# Side-chain replacements in a minibinder against an iron-sulfur cluster assembly accessory protein

The target was an iron-sulfur cluster assembly accessory protein from a Chloroflexota bacterium, possibly a single domain of it. Its binding site consisted mainly of β-strands and neighboring loops, which a 67-residue minibinder met with its first helix and C-terminal tail. All complexes were computed models, and the binding outcomes drawn from them were predictions rather than measurements.

Target sequence: MPLIFTERARAALKRLLDETEHEPGQVIRMRSDVHGHYHLVLGARQEDDQAVEHEGEVVLVIKASVGAHLAEHLRGAELDILETAEGPVLDVPKVQEGR

Starting binder: MLTEKERRKLLDELHDAMVDDYNKAKTKEERKAVKRRYKKLFAEVAKDPKQARNYYNTGGDYLVINQ

The predicted pose of the binder on its target:
Amino acid sequence: MPLIFTERARAALKRLLDETEHEPGQVIRMRSDVHGHYHLVLGARQEDDQAVEHEGEVVLVIKASVGAHLAEHLRGAELDILETAEGPVLDVPKVQEGR
Amino acid sequence: MLTEKERRKLLDELHDAMVDDYNKAKTKEERKAVKRRYKKLFAEVAKDPKQARNYYNTGGDYLVINQ
Repeated sequence: MPLIFTERARAALKRLLDETEHEPGQVIRMRSDVHGHYHLVLGARQEDDQAVEHEGEVVLVIKASVGAHLAEHLRGAELDILETAEGPVLDVPKVQEGR
Repeated sequence: MLTEKERRKLLDELHDAMVDDYNKAKTKEERKAVKRRYKKLFAEVAKDPKQARNYYNTGGDYLVINQ
């Protein structure tokens, strides 16, 4: 089950990719660390990564296990990217508050 | 010869493997051993200690968004 990003989030990812100096073949990649925190970093697309597109261009790739886990949690809720005073942040909707 | 593109691919794969092994570990001692083992592997593949630390900690050369 693929993760769903809002149009605003996909557009923001395109802007971030364009604004960030990167080499051909580098993309923004979503992965998790050993503590379960999500990071969006410049990296290389792996064979099993889920691709997220904006206007036909791949703007984000997601490690398959991370995507599967998060998609189960979200159950179709959309991911967004919010502009804050400290920069863009990934907004992960809460499915059940307090649980 | 290892290009920068090939190095980054290996470092990406090492970070993925570290997280997977860490999650499979059953004890605190096993998790510490996983982290020690991969820290050495990052040091062997990275071009310098800064790159090794960045990949070990975040999985990339540059953090675009932190949750």

Each variant was built on the best design so far, the incumbent, and compared with it. Target residues are identified as such; all others belong to the binder.

## Variant 1: Tyr62Leu

Tyr62Leu was predicted to weaken binding. In the starting tail, Tyr62 lay against target Thr20 and Leu42 and formed a backbone hydrogen bond with the latter. The smaller leucine may have covered this surface less well, but the variant could not be placed reliably and was set aside.

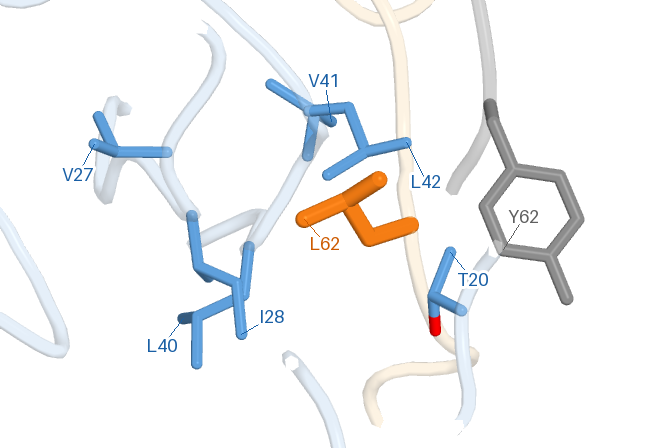
Tyr62Leu overlaid on the earlier pose near target Thr20, Ile28 and Leu42, with the old side chain gray, the new one orange and target residues blue. Here and below, any dashes link polar atoms that lie close in one sampled model; a bond that most other predictions lack is treated as absent in the text.

## Variant 2: His15Trp and Gly59Val

With His15Trp and Gly59Val, the binder ranked lower. Helical His15 had rested on target Arg31, to which Gly59 in the tail made a backbone hydrogen bond. Added bulk at either position could have crowded the arginine, although no dependable pose emerged to show this.

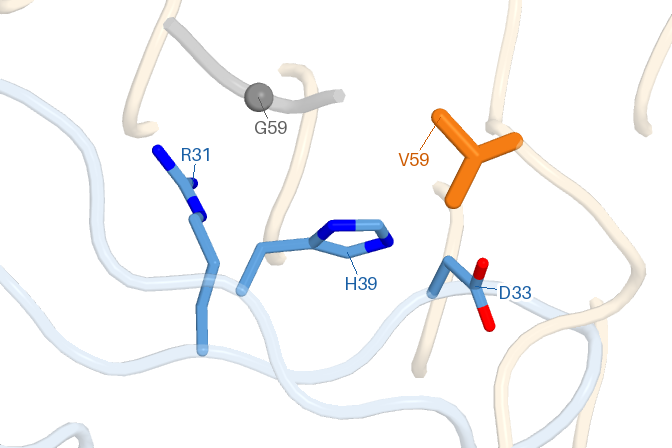
Gly59Val overlaid on the earlier pose near target Arg31, Asp33 and His39.

## Variant 3: Thr58Ile and Asn66Gln

Thr58Ile with Asn66Gln scored below the incumbent. In the tail, Thr58 had only grazed target Arg31, His39 and Val41, while Asn66 hydrogen-bonded to target His39. A longer amide might have misplaced that bond, but the variant's position was uncertain and neither replacement was tested alone.

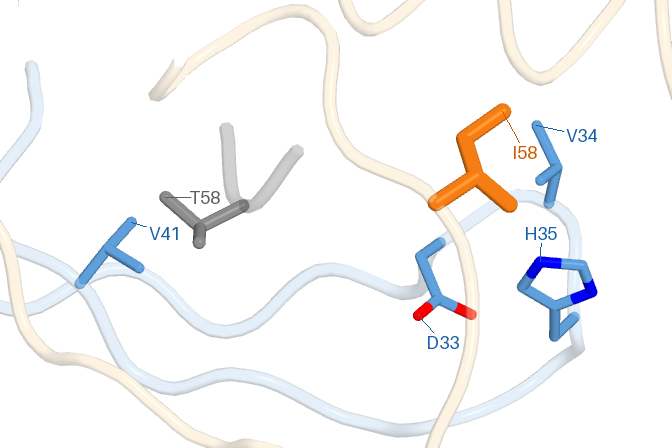
Thr58Ile overlaid on the earlier pose near target Asp33, Val34 and Val41.

## Variant 4: Asp16Ser

The Asp16Ser variant was predicted to bind worse, and it lacked a reliable pose. Asp16, on the first helix, had formed a salt bridge with target Arg31. Serine is short and neutral, so the lost charge pairing was a plausible cause.

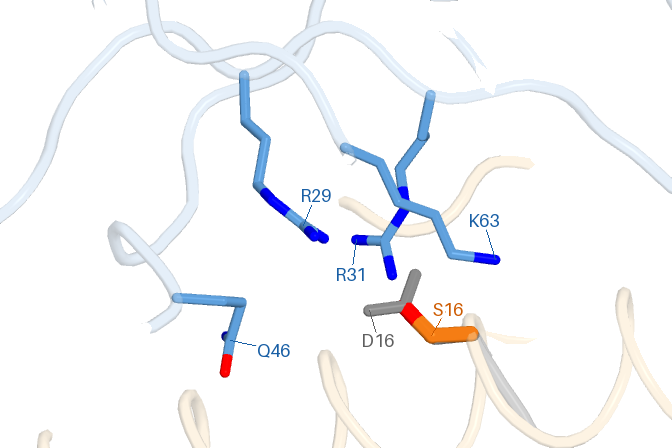
Asp16Ser overlaid on the earlier pose near target Arg29, Arg31 and Lys63.

## Variant 5: Asp12Thr and Tyr22Leu

Asp12Thr and Tyr22Leu together ranked worse. Asp12 had held target Arg31 through a salt bridge and a backbone hydrogen bond, and Tyr22, farther along the helix, had leaned on target Val34. Losing either the charge or the broad ring could have mattered; the model was too uncertain to distinguish them.

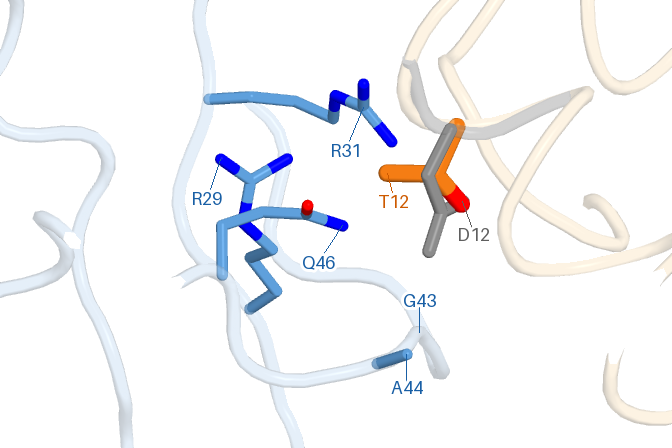
Asp12Thr overlaid on the earlier pose near target Arg29, Arg31 and Gln46.

## Variant 6: Gly59Tyr and Gly60Arg

Introducing Gly59Tyr and Gly60Arg was predicted to weaken binding. Gly59 had bonded to target Arg31 through its backbone, and Gly60 had brushed target Val41 and Leu42. Glycine permits backbone angles that other residues resist, which this loop may have needed. No convincing pose was found, and the starting design remained the incumbent.

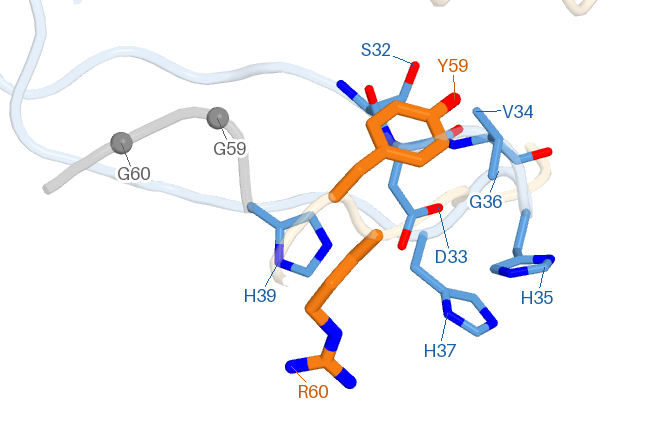
Gly59Tyr and Gly60Arg overlaid on the earlier pose near target Asp33, His37 and His39.

## Variant 7: Leu63Phe and Ile65Val

The variant carrying Leu63Phe and Ile65Val ranked about level with the incumbent. Whereas Leu63 had touched target His39, the phenylalanine reached target Leu16, Ile28, Val41 and Leu42. Val65 kept its backbone bond to target Leu40 but lost target Leu16 and Ile81. Asn66 gained a backbone bond to target Leu90, while Tyr62 left target Thr20 and Leu42. Gains and losses apparently cancelled, and the pair was not kept.

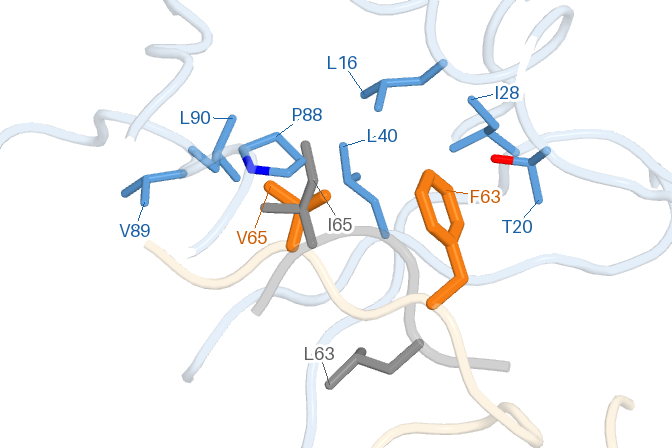
Leu63Phe and Ile65Val near target Leu16, Ile28, Leu40 and Leu90.

## Variant 8: Asp61Ser and Val64Lys

Asp61Ser with Val64Lys was predicted to strengthen binding, and this variant became the incumbent. Asp61 had scarcely met target Leu42, whereas Ser61 hydrogen-bonded to target His39 and the backbone of target Leu40. Val64 had sat among target Leu16, Ile28, Leu40 and Val41, but Lys64 only grazed target Pro88.

Tyr62 switched its backbone bond from target Leu42 to Leu40, the former partner of Val64, suggesting that the tail had slid along the strand. A lysine unsuited to the hydrophobic patch and a serine able to bond there could both have encouraged the shift.

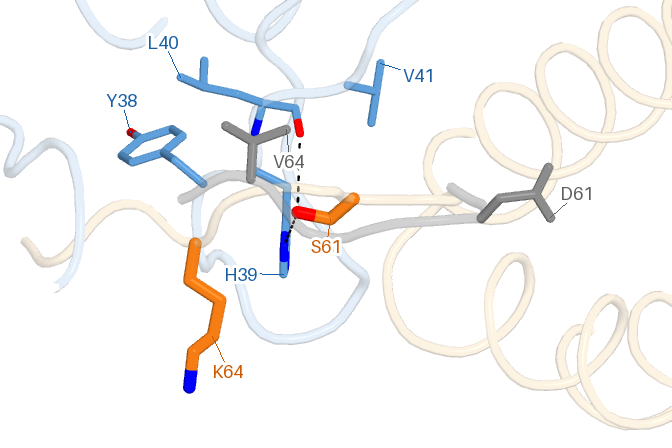
Asp61Ser and Val64Lys near target His39, Leu40 and Val41, with the old binder overlaid on the new pose.

## Variant 9: Thr58Asp and Lys64Val

Combining Thr58Asp with Lys64Val gave a variant that ranked lower and was dropped. Thr58 had rested against target His39, and Lys64 had lightly touched target Pro88. Neither new residue kept a steady contact, so restoring valine did not restore its original hydrophobic packing.

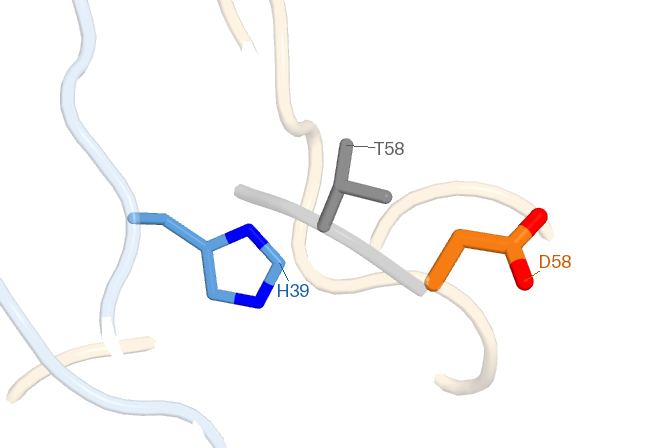
Thr58Asp near target His39.

## Variant 10: Glu13Gln and Thr58Gly

The Glu13Gln and Thr58Gly variant scored far above the incumbent and replaced it. On the helix, Glu13 had made no steady contact, and Gln13 only skimmed target Gln46. Gly58 traded the threonine's packing on target His39 for a backbone hydrogen bond to target Arg31. Gly59 gained a backbone bond to target His39, and Leu63 reached target Ile81 and Leu90.

These gains came despite the loss of Asp12's backbone bond to target Arg31 and Asp16's salt bridges to target Arg31 and Lys63. A more flexible loop may have seated the tail better, although the two replacements were never separated.

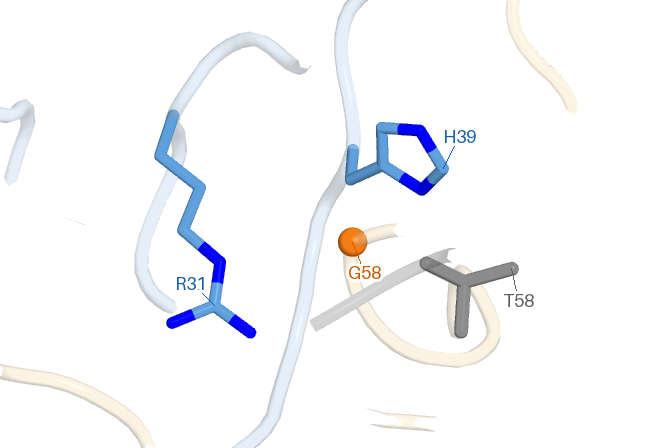
Thr58Gly near target Arg31 and His39.

## Variant 11: Ile65Thr

Ile65Thr was predicted to bind worse. The isoleucine had nestled against target Tyr38, His39, Leu40 and Leu90, whereas threonine kept only a glancing contact with target Leu40. Backbone bonds from Gly59 and Tyr62 also disappeared, as did Leu63's contact with target Ile81. A smaller, polar side chain here apparently loosened much of the tail.

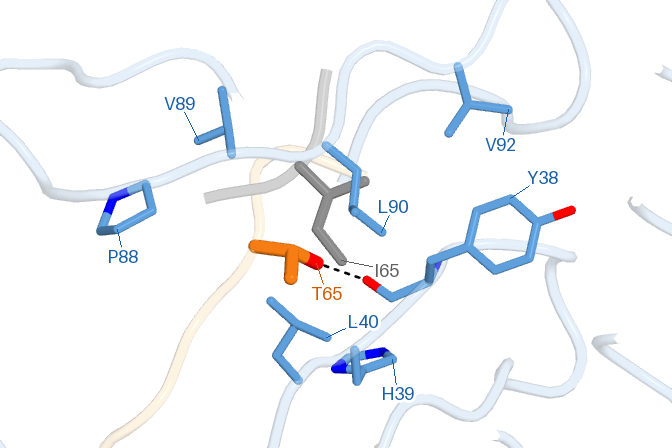
Ile65Thr near target Tyr38, His39, Leu40 and Leu90.

## Variant 12: Asp20Ala

Asp20Ala ranked far worse than the incumbent. Helical Asp20 had formed a salt bridge with target Lys63, which a methyl group cannot supply. The variant had no trustworthy pose, suggesting that this charge pair helped to position the helix.

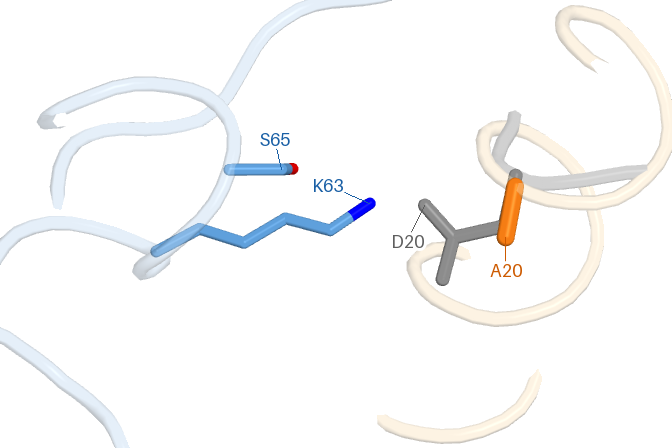
Asp20Ala overlaid on the earlier pose near target Lys63 and Ser65.

## Variant 13: Tyr62Trp and Gln67Tyr

Tyr62Trp and Gln67Tyr were together predicted to weaken binding greatly. Tryptophan kept the backbone bond to target Leu40 and exchanged target Thr20 for Leu16 and Ile28. At the terminus, Gln67 had packed against target Tyr38, and Tyr67 added target Leu70, His73 and Val92. However, Leu63 lost target Ile81 and Leu90, and Gly59 lost its bond to target His39. The larger rings may have gained contacts by displacing their neighbors.

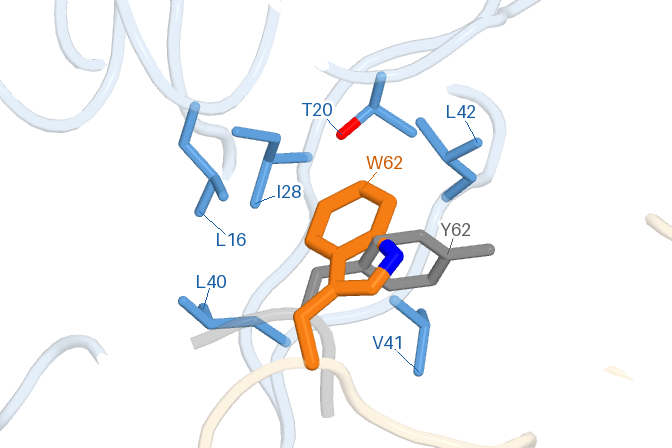
Tyr62Trp near target Leu16, Thr20, Ile28 and Leu42.

## Variant 14: Asp16His and Gln67Ile

With Asp16His and Gln67Ile, the design ranked far lower and could not be positioned with confidence. Asp16 had by then paired with target Arg29 and also contacted target Lys63, while Gln67 lay on target Tyr38. Removing an acid from between basic residues was a plausible cost, consistent with Asp16Ser, but the terminal replacement may also have contributed.

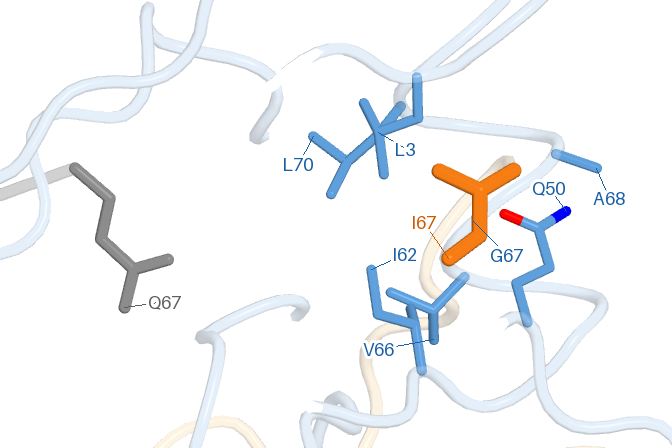
Gln67Ile overlaid on the earlier pose near target Ile62, Val66 and Leu70.

## Variant 15: Leu63Ile and Gln67Tyr

Leu63Ile with Gln67Tyr scored below the incumbent. Leu63 had packed among target Leu16, Leu40, Ile81, Pro88 and Leu90. Isoleucine, which branches nearer the backbone, gave up target Leu16 and Ile81 and moved toward target Tyr38 and His39. Tyr67 touched target Val92 instead of Tyr38, and Tyr62 lost its backbone bond to target Leu40. Either replacement could have caused this apparent slippage, and neither was kept.

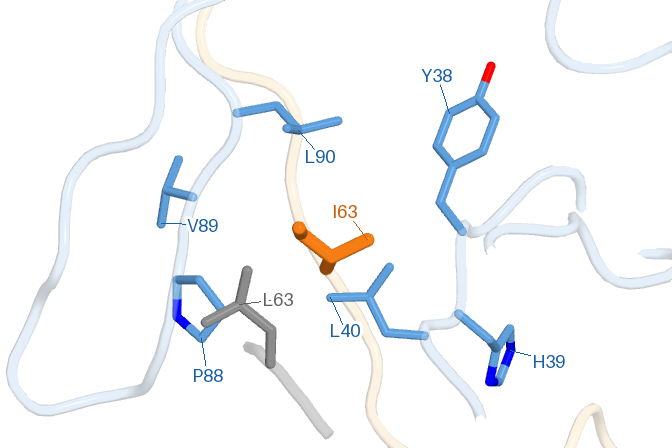
Leu63Ile near target Tyr38, Leu40 and Leu90, with the old binder overlaid on the new pose.

## Variant 16: Tyr62Leu

In this background, Tyr62Leu was predicted to bind far better, and it became the incumbent. Leucine retained the backbone bond to target Leu40 and the contacts with target Val41 and Leu42, while trading target Thr20 for packing against Ile28 and Leu40. Gly58 and Gly60 took over from Gly59 in bonding to target His39, and Gln67 bonded to the backbone of target Gly36, although Leu63 lost target Leu16.

The same replacement had ranked worse in the starting design. Since then, position 62 had moved into roughly the site once held by Val64, where a compact aliphatic side chain probably fitted better than a ring.

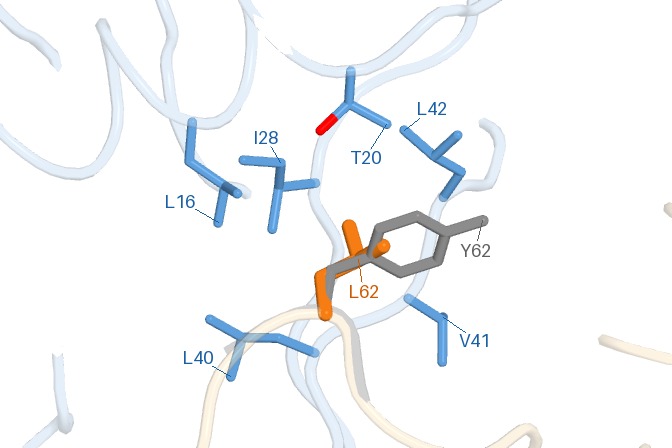
Tyr62Leu near target Ile28, Leu40, Val41 and Leu42.

## Variant 17: Leu62Tyr and Lys64Val

Leu62Tyr with Lys64Val ranked far worse and was discarded. Tyrosine held none of the leucine's contacts steadily. Lys64 had lain against target Val89 with a backbone bond to target Leu90, whereas valine packed only on target Pro88. Gly60 and Ser61 lost their bonds to target His39 and Leu40, respectively. The result agreed with the preference for leucine at 62, but left the valine's share unresolved.

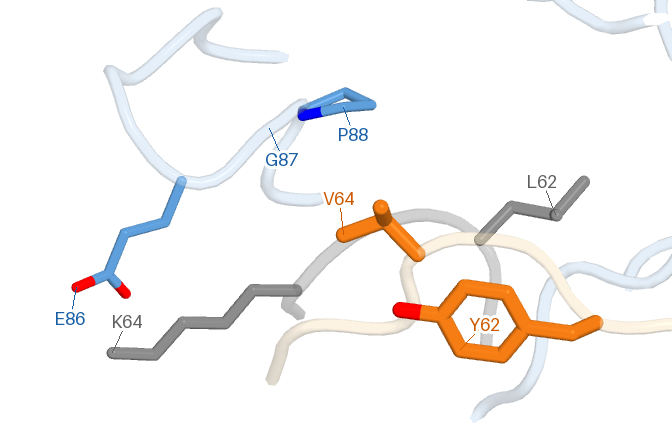
Leu62Tyr and Lys64Val near target Glu86, Gly87 and Pro88, with the old binder overlaid on the new pose.

## The best design and the target's preferences

The best design was variant 16, carrying Glu13Gln, Thr58Gly, Asp61Ser, Tyr62Leu and Val64Lys. It ranked far higher than the starting binder, and its interface was predicted with confidence.

Final binder: MLTEKERRKLLDQLHDAMVDDYNKAKTKEERKAVKRRYKKLFAEVAKDPKQARNYYNGGGSLLKINQ

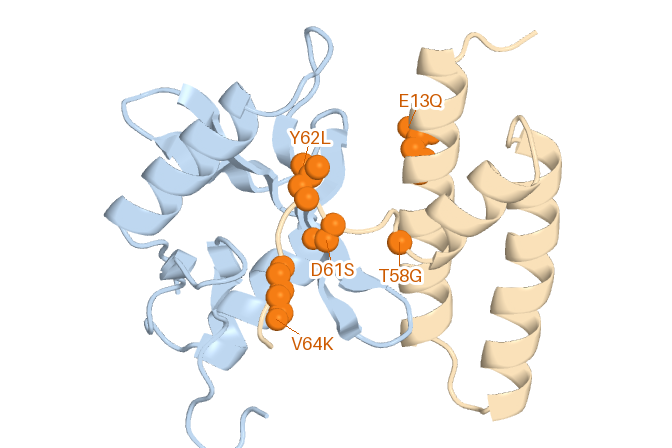
The whole final complex, with the target pale blue, the binder pale orange and side chains that differ from the start as orange spheres.

On the helix, the predictions favored acids facing the target's basic residues: Asp12 with target Arg31, Asp16 with target Arg29, and Asp20 with target Lys63. Single replacements supported the last two. Arg8 paired with target Glu23, while His15, Val19 and Tyr22 rested on the target surface around Arg31, Asp33 and Val34.

In the tail, they favored glycines at 58 to 60 and serine at 61, which hydrogen-bonded along target Arg31, His39 and Leu40. Aliphatic Leu62, Leu63 and Ile65 covered the hydrophobic surface around target Ile28, Leu40, Ile81 and Leu90. Lys64 and Asn66 made backbone bonds to target Leu90, and Gln67 bonded to target Gly36 and Tyr38. The preferences at 58, 61, 63, 64 and 67 rested on paired replacements and were less certain.

The predictions disfavored removing the helix's interface acids, enlarging the loop glycines, placing polar threonine at 65, and keeping a ring at 62 once the tail had shifted. Overall, they favored an acidic helix face and a flexible loop leading into a tail with leucine and isoleucine side chains that left its backbone bonds intact.